# A nanobody at the surface of TusB

## The starting design and its footprint

The starting design is a nanobody (VHH) modelled with all three CDR loops against TusB, a sulfurtransferase complex subunit from Moraxellaceae. Every structure and binding outcome described here is computed rather than measured.

Target sequence: MSTISTSTLHQLCHAPSLWTNCINQIGALWQPNDALLLLGSAAQGVHDPRLNAFKIVYVLQADLDILGITTDQIQCKILSYDQWAQLVLSHQRHVTWK

Starting nanobody: QVQLVESGGGLVQAGGSLRLSCAASGFTFRLHNPAWFRRAPGKEREFVAAIDSLFGDTFYTDSVKGRFTISRDHAKNTVSLQMNSLRPEDTAVYYCAAATLVGIGYGEEDFLFWGQGTRVTVSA

Here is the predicted structure of the unmutated complex.
Amino acid sequence: MSTISTSTLHQLCHAPSLWTNCINQIGALWQPNDALLLLGSAAQGVHDPRLNAFKIVYVLQADLDILGITTDQIQCKILSYDQWAQLVLSHQRHVTWK
Amino acid sequence: QVQLVESGGGLVQAGGSLRLSCAASGFTFRLHNPAWFRRAPGKEREFVAAIDSLFGDTFYTDSVKGRFTISRDHAKNTVSLQMNSLRPEDTAVYYCAAATLVGIGYGEEDFLFWGQGTRVTVSA
Repeated sequence: MSTISTSTLHQLCHAPSLWTNCINQIGALWQPNDALLLLGSAAQGVHDPRLNAFKIVYVLQADLDILGITTDQIQCKILSYDQWAQLVLSHQRHVTWK
Repeated sequence: QVQLVESGGGLVQAGGSLRLSCAASGFTFRLHNPAWFRRAPGKEREFVAAIDSLFGDTFYTDSVKGRFTISRDHAKNTVSLQMNSLRPEDTAVYYCAAATLVGIGYGEEDFLFWGQGTRVTVSA
């Protein structure tokens, strides 16, 4: 019988100009099956090379729309609100970086 | 508590078909990416197929593309592997595995939960 493993959804809200410390902290805490989601102003950083430290980064379509960012050539995985809810439900711990 | 139980293994002649099934308890394949791995005699366990449950995409190792199909049954909370045009080199113990809804890694370290395996033997 497998035991329940802890996995964390990291929700990054800081604008990219404020990322230096929190990106390093997220990386240091990172465990298998953790997820990184860019929320709000953080979506301005979808092309930021610091995100290359993570296998997959998520972003909301709604935030890209508000910011006027086109989805062409975005390497982040773009979520609907329903997909965001699924991501939240699939992780036992949630940390918001504001 | 989480459990994955595989079934459907057996002996089959080359060119034949076999359908493996994996039943989950303690979680749902709606919220966790299911995958199949296999271990051939004397080899390390290798990735076979997976579903990205968040986006619905399927992924296959090159040697099984076009022959194997991974699918889910949400009502039964099962994942299946339909194996067609079987070859002797497909002989292995097949394992069901599951990860969270983060992207698909193909390594064992990306998967949290594992079944005990079901043996498939393909005779010439």

Numbering is sequential along each chain and follows no antibody scheme. In CDR1, L31 rests on target L89. In CDR2, L54 and F55 together cover target Y58, K77, L79, Q83 and Q86, where strands meet a helix. CDR3 sets L101 against that helix, gathers T100, V102 and L112 around the target's loop residue N33, and pairs D110 with target K55.

Each candidate applies one or more swaps to the incumbent, the best nanobody so far, and replaces it only by ranking higher.

## CDR3 around target N33 and K55

A99R+G103P+L112Y ranks far lower than the start. Originally, A99 grazes target N33, G103 makes a backbone hydrogen bond to target Y58, and L112 lies against target S5 and N33. The candidate cannot be placed reliably, so its contacts are unknown. Proline restricts the backbone and lacks an amide hydrogen, which could disturb the bond to Y58, but either enlarged side chain might also be responsible.

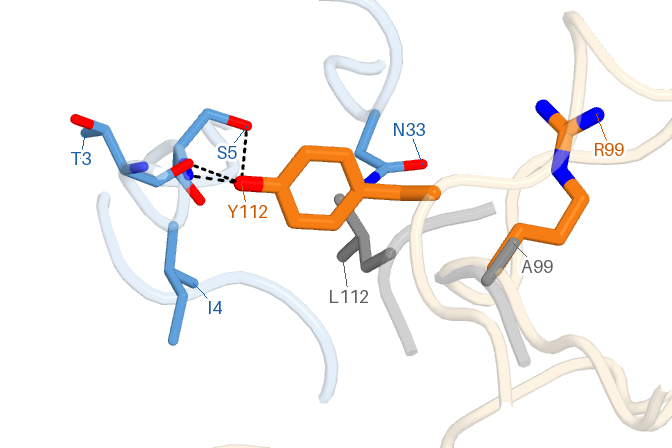
L112Y and A99R near target T3, I4, S5 and N33, with old side chains gray, new ones orange and target residues blue. In every panel, a dashed line is a polar contact in that particular model; some don't hold up in repeat predictions, and the text doesn't count them.

T100K is predicted to destabilize the complex. The binder's threonine fits against target N33 and hydrogen bonds with it through both side chain and backbone, whereas the lysine variant has no dependable pose. A long, positively charged side chain plausibly suits this close polar site poorly.

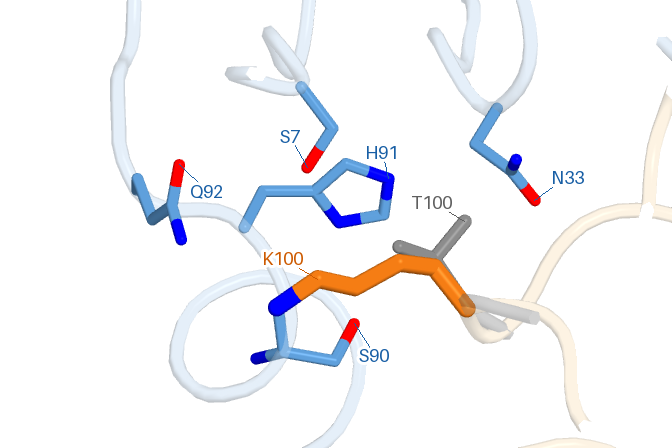
T100K beside target S7, N33, S90 and H91.

S53L+T100Y+V102K ranks far lower. In the incumbent, S53 just reaches target Q86, T100 bonds to target N33, and V102 sits on target N33 and A35. No trustworthy arrangement emerges for the candidate. Burying a charge in place of valine could be costly, although that effect cannot be separated from the added bulk at the other positions.

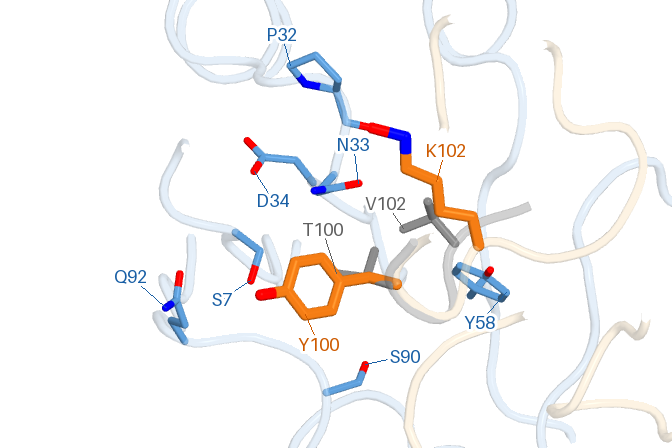
T100Y and V102K among target S7, N33, D34, Y58 and S90.

T100P+E109H+D110T ranks lower, leaving the start as incumbent. T100 and D110 both hydrogen bond to target N33, D110 also forms a salt bridge with target K55, and E109 skims target P32. The new geometry is uncertain, but proline cannot donate a backbone hydrogen bond and threonine cannot supply the acidic half of a salt bridge. Either loss may matter.

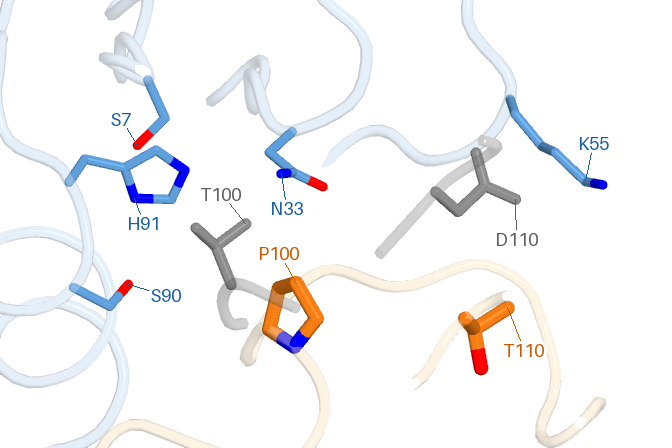
T100P and D110T with target S7, N33, K55 and H91.

I104D+F113Y is predicted to stabilize the complex, and both swaps are carried forward. Where I104 only brushes target I56, D104 settles against it and forms a salt bridge with target K55, taking over from binder D110. Position 113 goes from a faint touch on target I4 to no consistent contact, so the aspartate looks the likelier contributor. Elsewhere, binder V102 gains target Y58 and H91, and binder S53 gains a backbone hydrogen bond to target Q86, while T100 and D110 lose theirs to target N33.

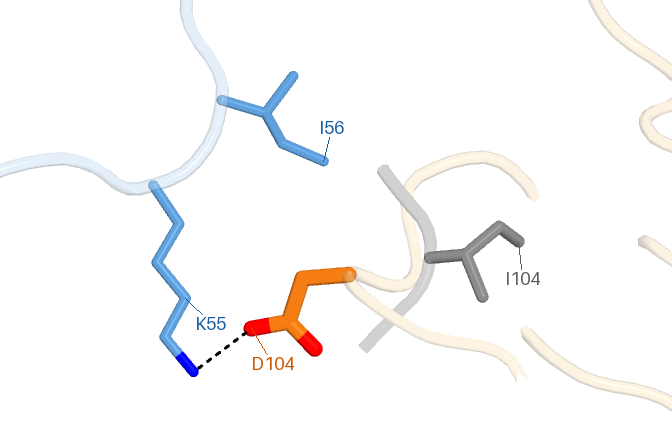
I104D next to target K55 and I56.

D104G ranks lower than this new incumbent. Glycine gives up the salt bridge to target K55 and scarcely reaches target I56 and K77. Binder R30 and S53 also lose their backbone bonds to target Q86. A new salt bridge from binder D52 to target K77 and renewed bonds from T100 to target N33 evidently do not compensate, which supports a role for the aspartate itself.

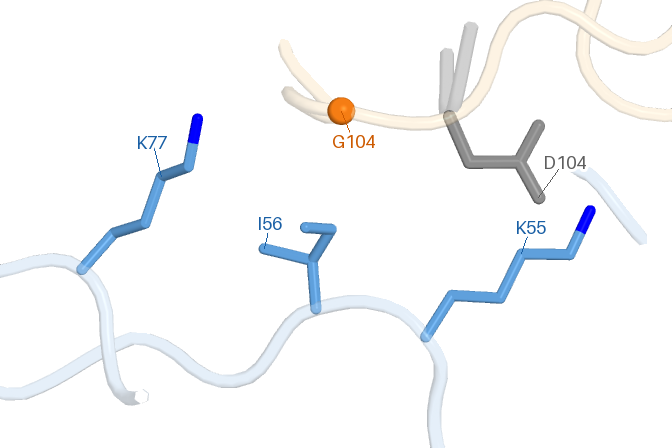
D104G with target K55, I56 and K77.

## CDR1 on the target helix

L31W+Y113T is predicted to destabilize the complex. Binder L31 lies across target Q86 and L89, while Y113 has no regular partner. The candidate's placement is unresolved. Tryptophan may be too bulky for the leucine's seat on the helix, though the second swap could contribute.

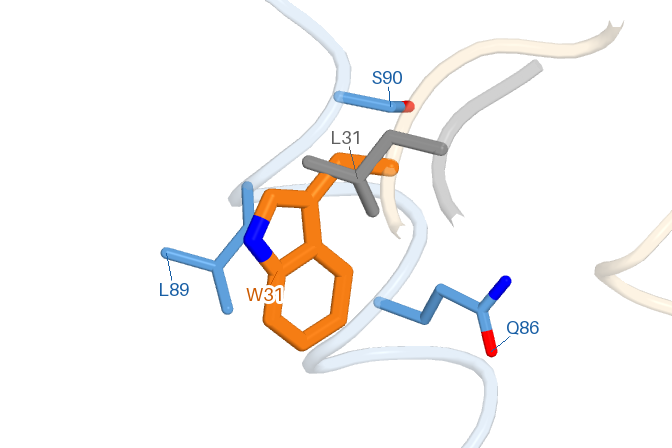
L31W facing target Q86, L89 and S90.

L31F on its own also ranks lower. The leucine's contacts with target Q86 and L89 again give way to a model too uncertain to interpret. Together, the two aromatic replacements suggest that this stretch of helix accommodates a branched aliphatic side chain more readily than a rigid ring, and L31 stays.

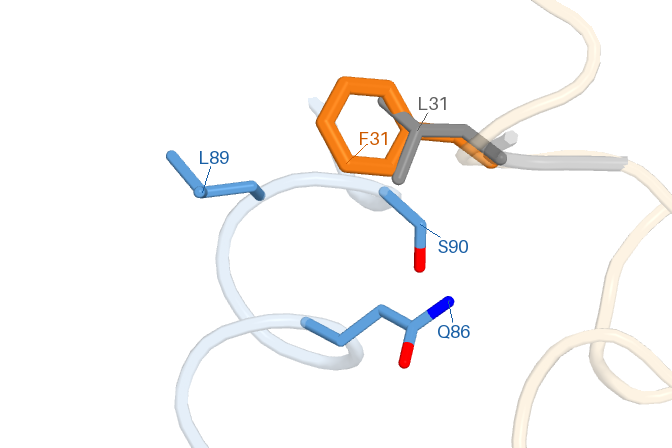
L31F alongside target Q86, L89 and S90.

## The centre of the interface

T100G+V102T ranks about level with the incumbent and is not adopted. Glycine surrenders the hydrogen bond and most of the contact that T100 makes with target N33. T102, similar in shape to valine, keeps target A35, Y58 and H91 and adds a hydrogen bond to the backbone of N33. That gain may offset the loss, although the salt bridge from binder D104 to target K55 also disappears without an evident penalty.

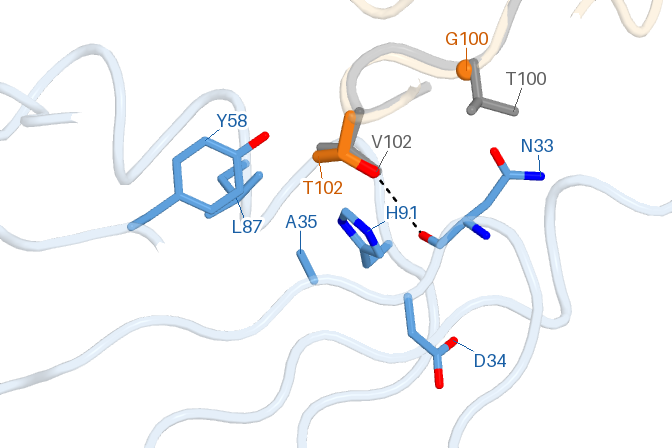
V102T and T100G amid target N33, A35, Y58 and H91.

V102T+L112Y ranks lower. T102 again bonds to the backbone of target N33 while retaining most of valine's neighbours. Y112 adds a backbone hydrogen bond to target S2 and leans on N33, where leucine has no persistent contact, and binder Y113 meets target I4. Binder S53 loses its bond to target Q86, but with these gains the contacts do not readily explain the decline.

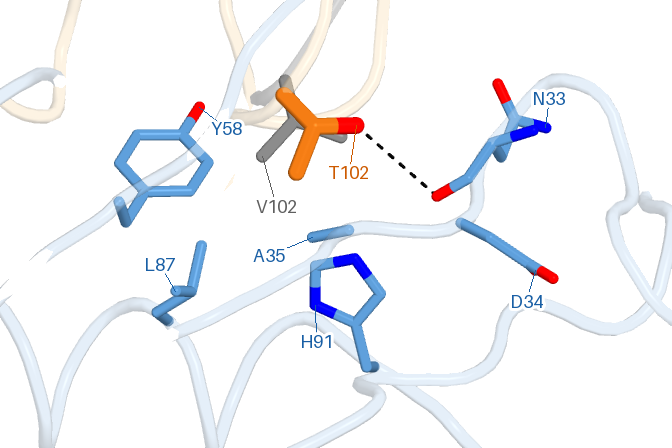
V102T surrounded by target N33, A35, Y58, L87 and H91.

L54F+V102I+Y113Q is predicted to destabilize the complex greatly. In the incumbent, L54 nestles among target Y58, L79, Q83 and Q86, with a backbone bond to Q83. Binder V102 also meets Y58, and Y113 is unengaged. The candidate yields no credible pose. Enlarging two residues that share the same target tyrosine may crowd the interface, but no single swap can be blamed.

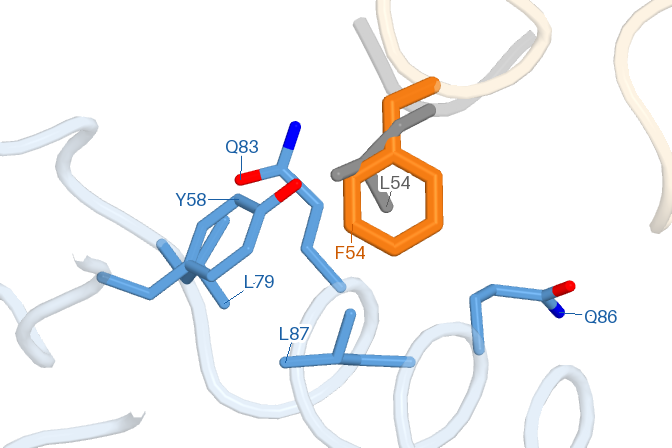
L54F with target Y58, L79, Q83 and Q86.

T100H ranks higher and becomes the incumbent. Threonine engages only target N33. Histidine stays against that residue, reaches target H91, and hydrogen bonds to target S7 and the backbone of target S90, while binder V102 lets go of target A35. The compact imidazole ring can both donate and accept hydrogen bonds and is usually uncharged, which may let it link these polar groups in a way lysine cannot.

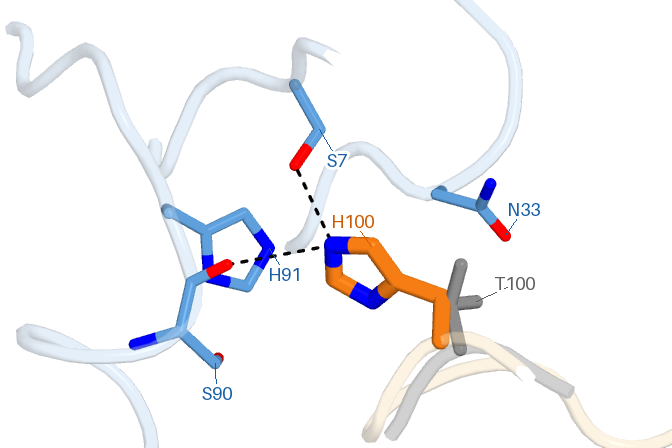
T100H among target S7, N33, S90 and H91.

D52N+H100R+L112D ranks far lower. Arginine remains on target N33 but turns toward target I4 and S5, bonding to the latter and abandoning histidine's links to S7, S90 and H91. Position 52 has no lasting contact in either form, and position 112 loses only glancing ones with target S2 and S5. The arginine is the most plausible cause, in keeping with T100K, though it is not tested alone.

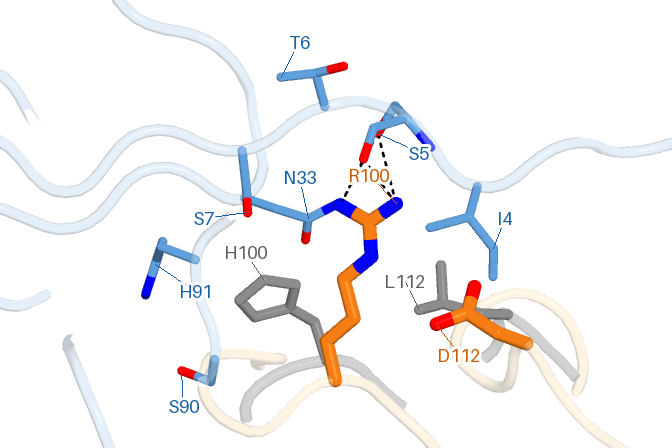
H100R and L112D near target I4, S5, S7, N33, S90 and H91.

## The target's N-terminus and the CDR2 patch

Y113F leaves the ranking essentially unchanged, so tyrosine is retained. In this incumbent, Y113 lies along target S2, T3 and I4 and hydrogen bonds to the backbone of T3. Phenylalanine holds none of these contacts, while binder H100 gains packing against target S90. The target's terminal segment may be too flexible for contacts there to contribute much.

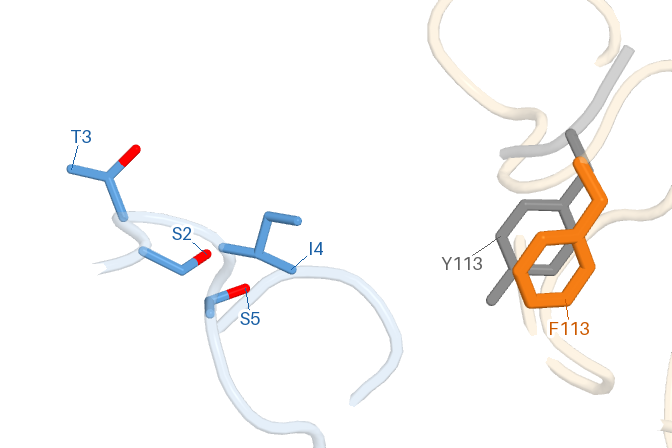
Y113F beside target S2, T3, I4 and S5.

G103S+E108D+Y113M is predicted to stabilize the complex, and all three swaps pass into the incumbent. Position 103 only grazes target N33 before and after, and position 108 has no consistent partner. Methionine keeps just target I4 from the tyrosine's contacts, and binder H100 gains packing against target S90. These contacts do not account for the improvement. An effect on the shape of CDR3 is possible, but cannot be assigned to one swap.

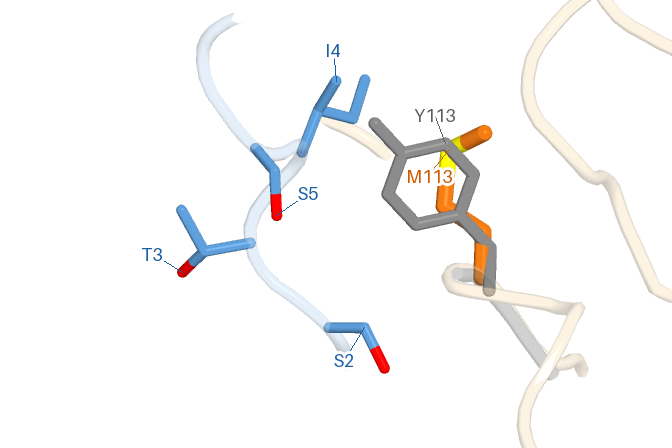
Y113M with target S2, T3, I4 and S5.

L54Q+L112K ranks far lower. Binder L54 occupies the patch formed by target Y58, L79, Q83 and Q86, whereas L112 offers only a backbone hydrogen bond to target S2. The candidate cannot be positioned with confidence. A polar amide is probably a poor substitute for leucine against the target's Y58 and L79, although the lysine may share responsibility.

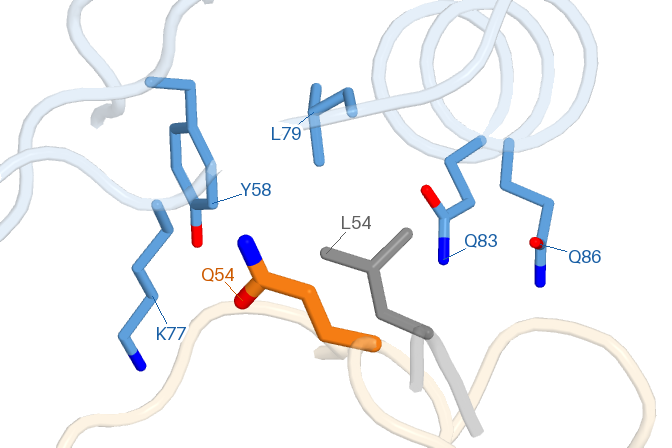
L54Q, laid onto the earlier design's pose, with target Y58, K77, L79, Q83 and Q86.

M113T makes no appreciable difference to the ranking, and methionine remains. The shorter, more polar threonine loses the contact with target I4 and finds no replacement. As with Y113F, contact between this position and the target's terminus appears dispensable.

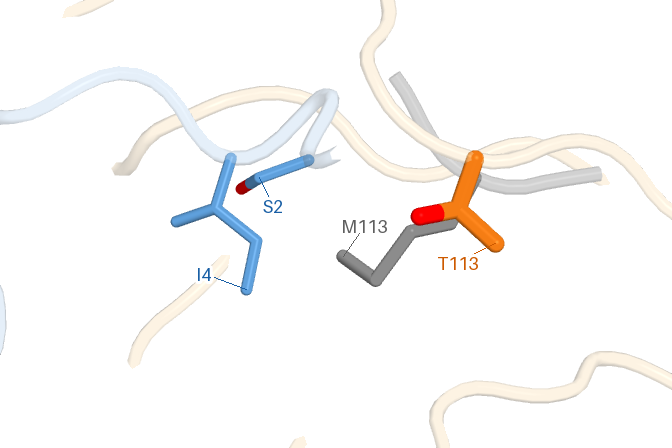
M113T near target S2 and I4.

L112D ranks about the same as the incumbent and is not kept. The backbone hydrogen bond to target S2 fades to a marginal touch. Tolerance of a charge in place of leucine suggests an exposed, peripheral position. It also points toward the other two swaps in D52N+H100R+L112D as the source of that decline, although the surrounding sequence differs.

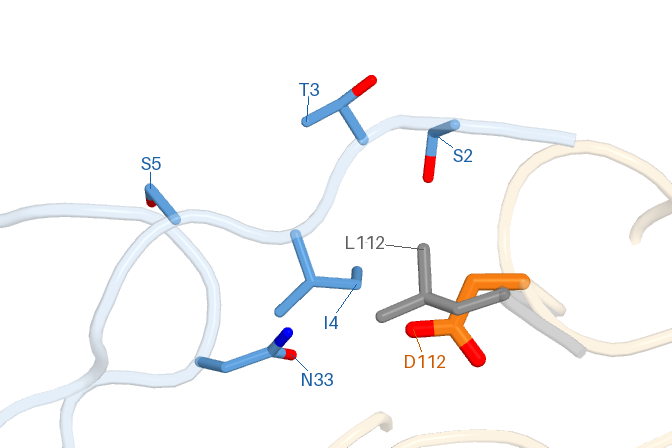
L112D alongside target S2, T3, I4, S5 and N33.

## The assembled interface

The best design overall is the incumbent established by G103S+E108D+Y113M. Relative to the start it carries T100H+G103S+I104D+E108D+F113M and ranks far higher, with an interface predicted at moderate confidence.

Final nanobody: QVQLVESGGGLVQAGGSLRLSCAASGFTFRLHNPAWFRRAPGKEREFVAAIDSLFGDTFYTDSVKGRFTISRDHAKNTVSLQMNSLRPEDTAVYYCAAAHLVSDGYGDEDFLMWGQGTRVTVSA

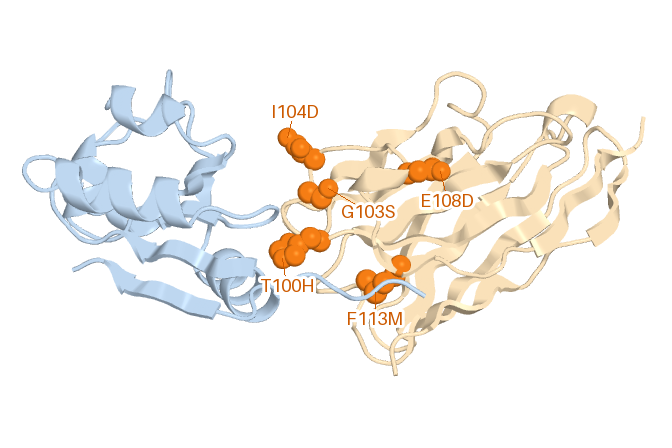
The whole final complex, with the target pale blue, the binder pale orange and side chains that differ from the start as orange spheres.

## What TusB wants from a binder

The predictions favor a nonpolar core of closely fitting side chains. Binder L54 and F55 cover the patch around target Y58, L79 and Q83, L31 and L101 lie on the target helix at Q86, L89 and S90, and V102 sits among target N33, Y58 and H91. Leucine is preferred to phenylalanine at position 31. The case for L54 and V102 rests on combined swaps, and that for F55 and L101 on modelled contacts alone.

Around this core, the predictions favor specific polar partners: histidine at binder position 100 to span target S7, N33, S90 and H91, and aspartate at 104 opposite target K55. Backbone hydrogen bonds from binder R30 and S53 to target Q86 accompany them. Binder positions 112 and 113 are more permissive, and extra contacts with the target's N-terminus bring little predicted benefit.

The models argue against long cationic side chains at position 100, aromatic rings at 31 and removal of the acidic side chain at 104. More tentatively, they also disfavor added bulk or polarity at 54, larger or charged residues at 102, and proline at 100 or 103.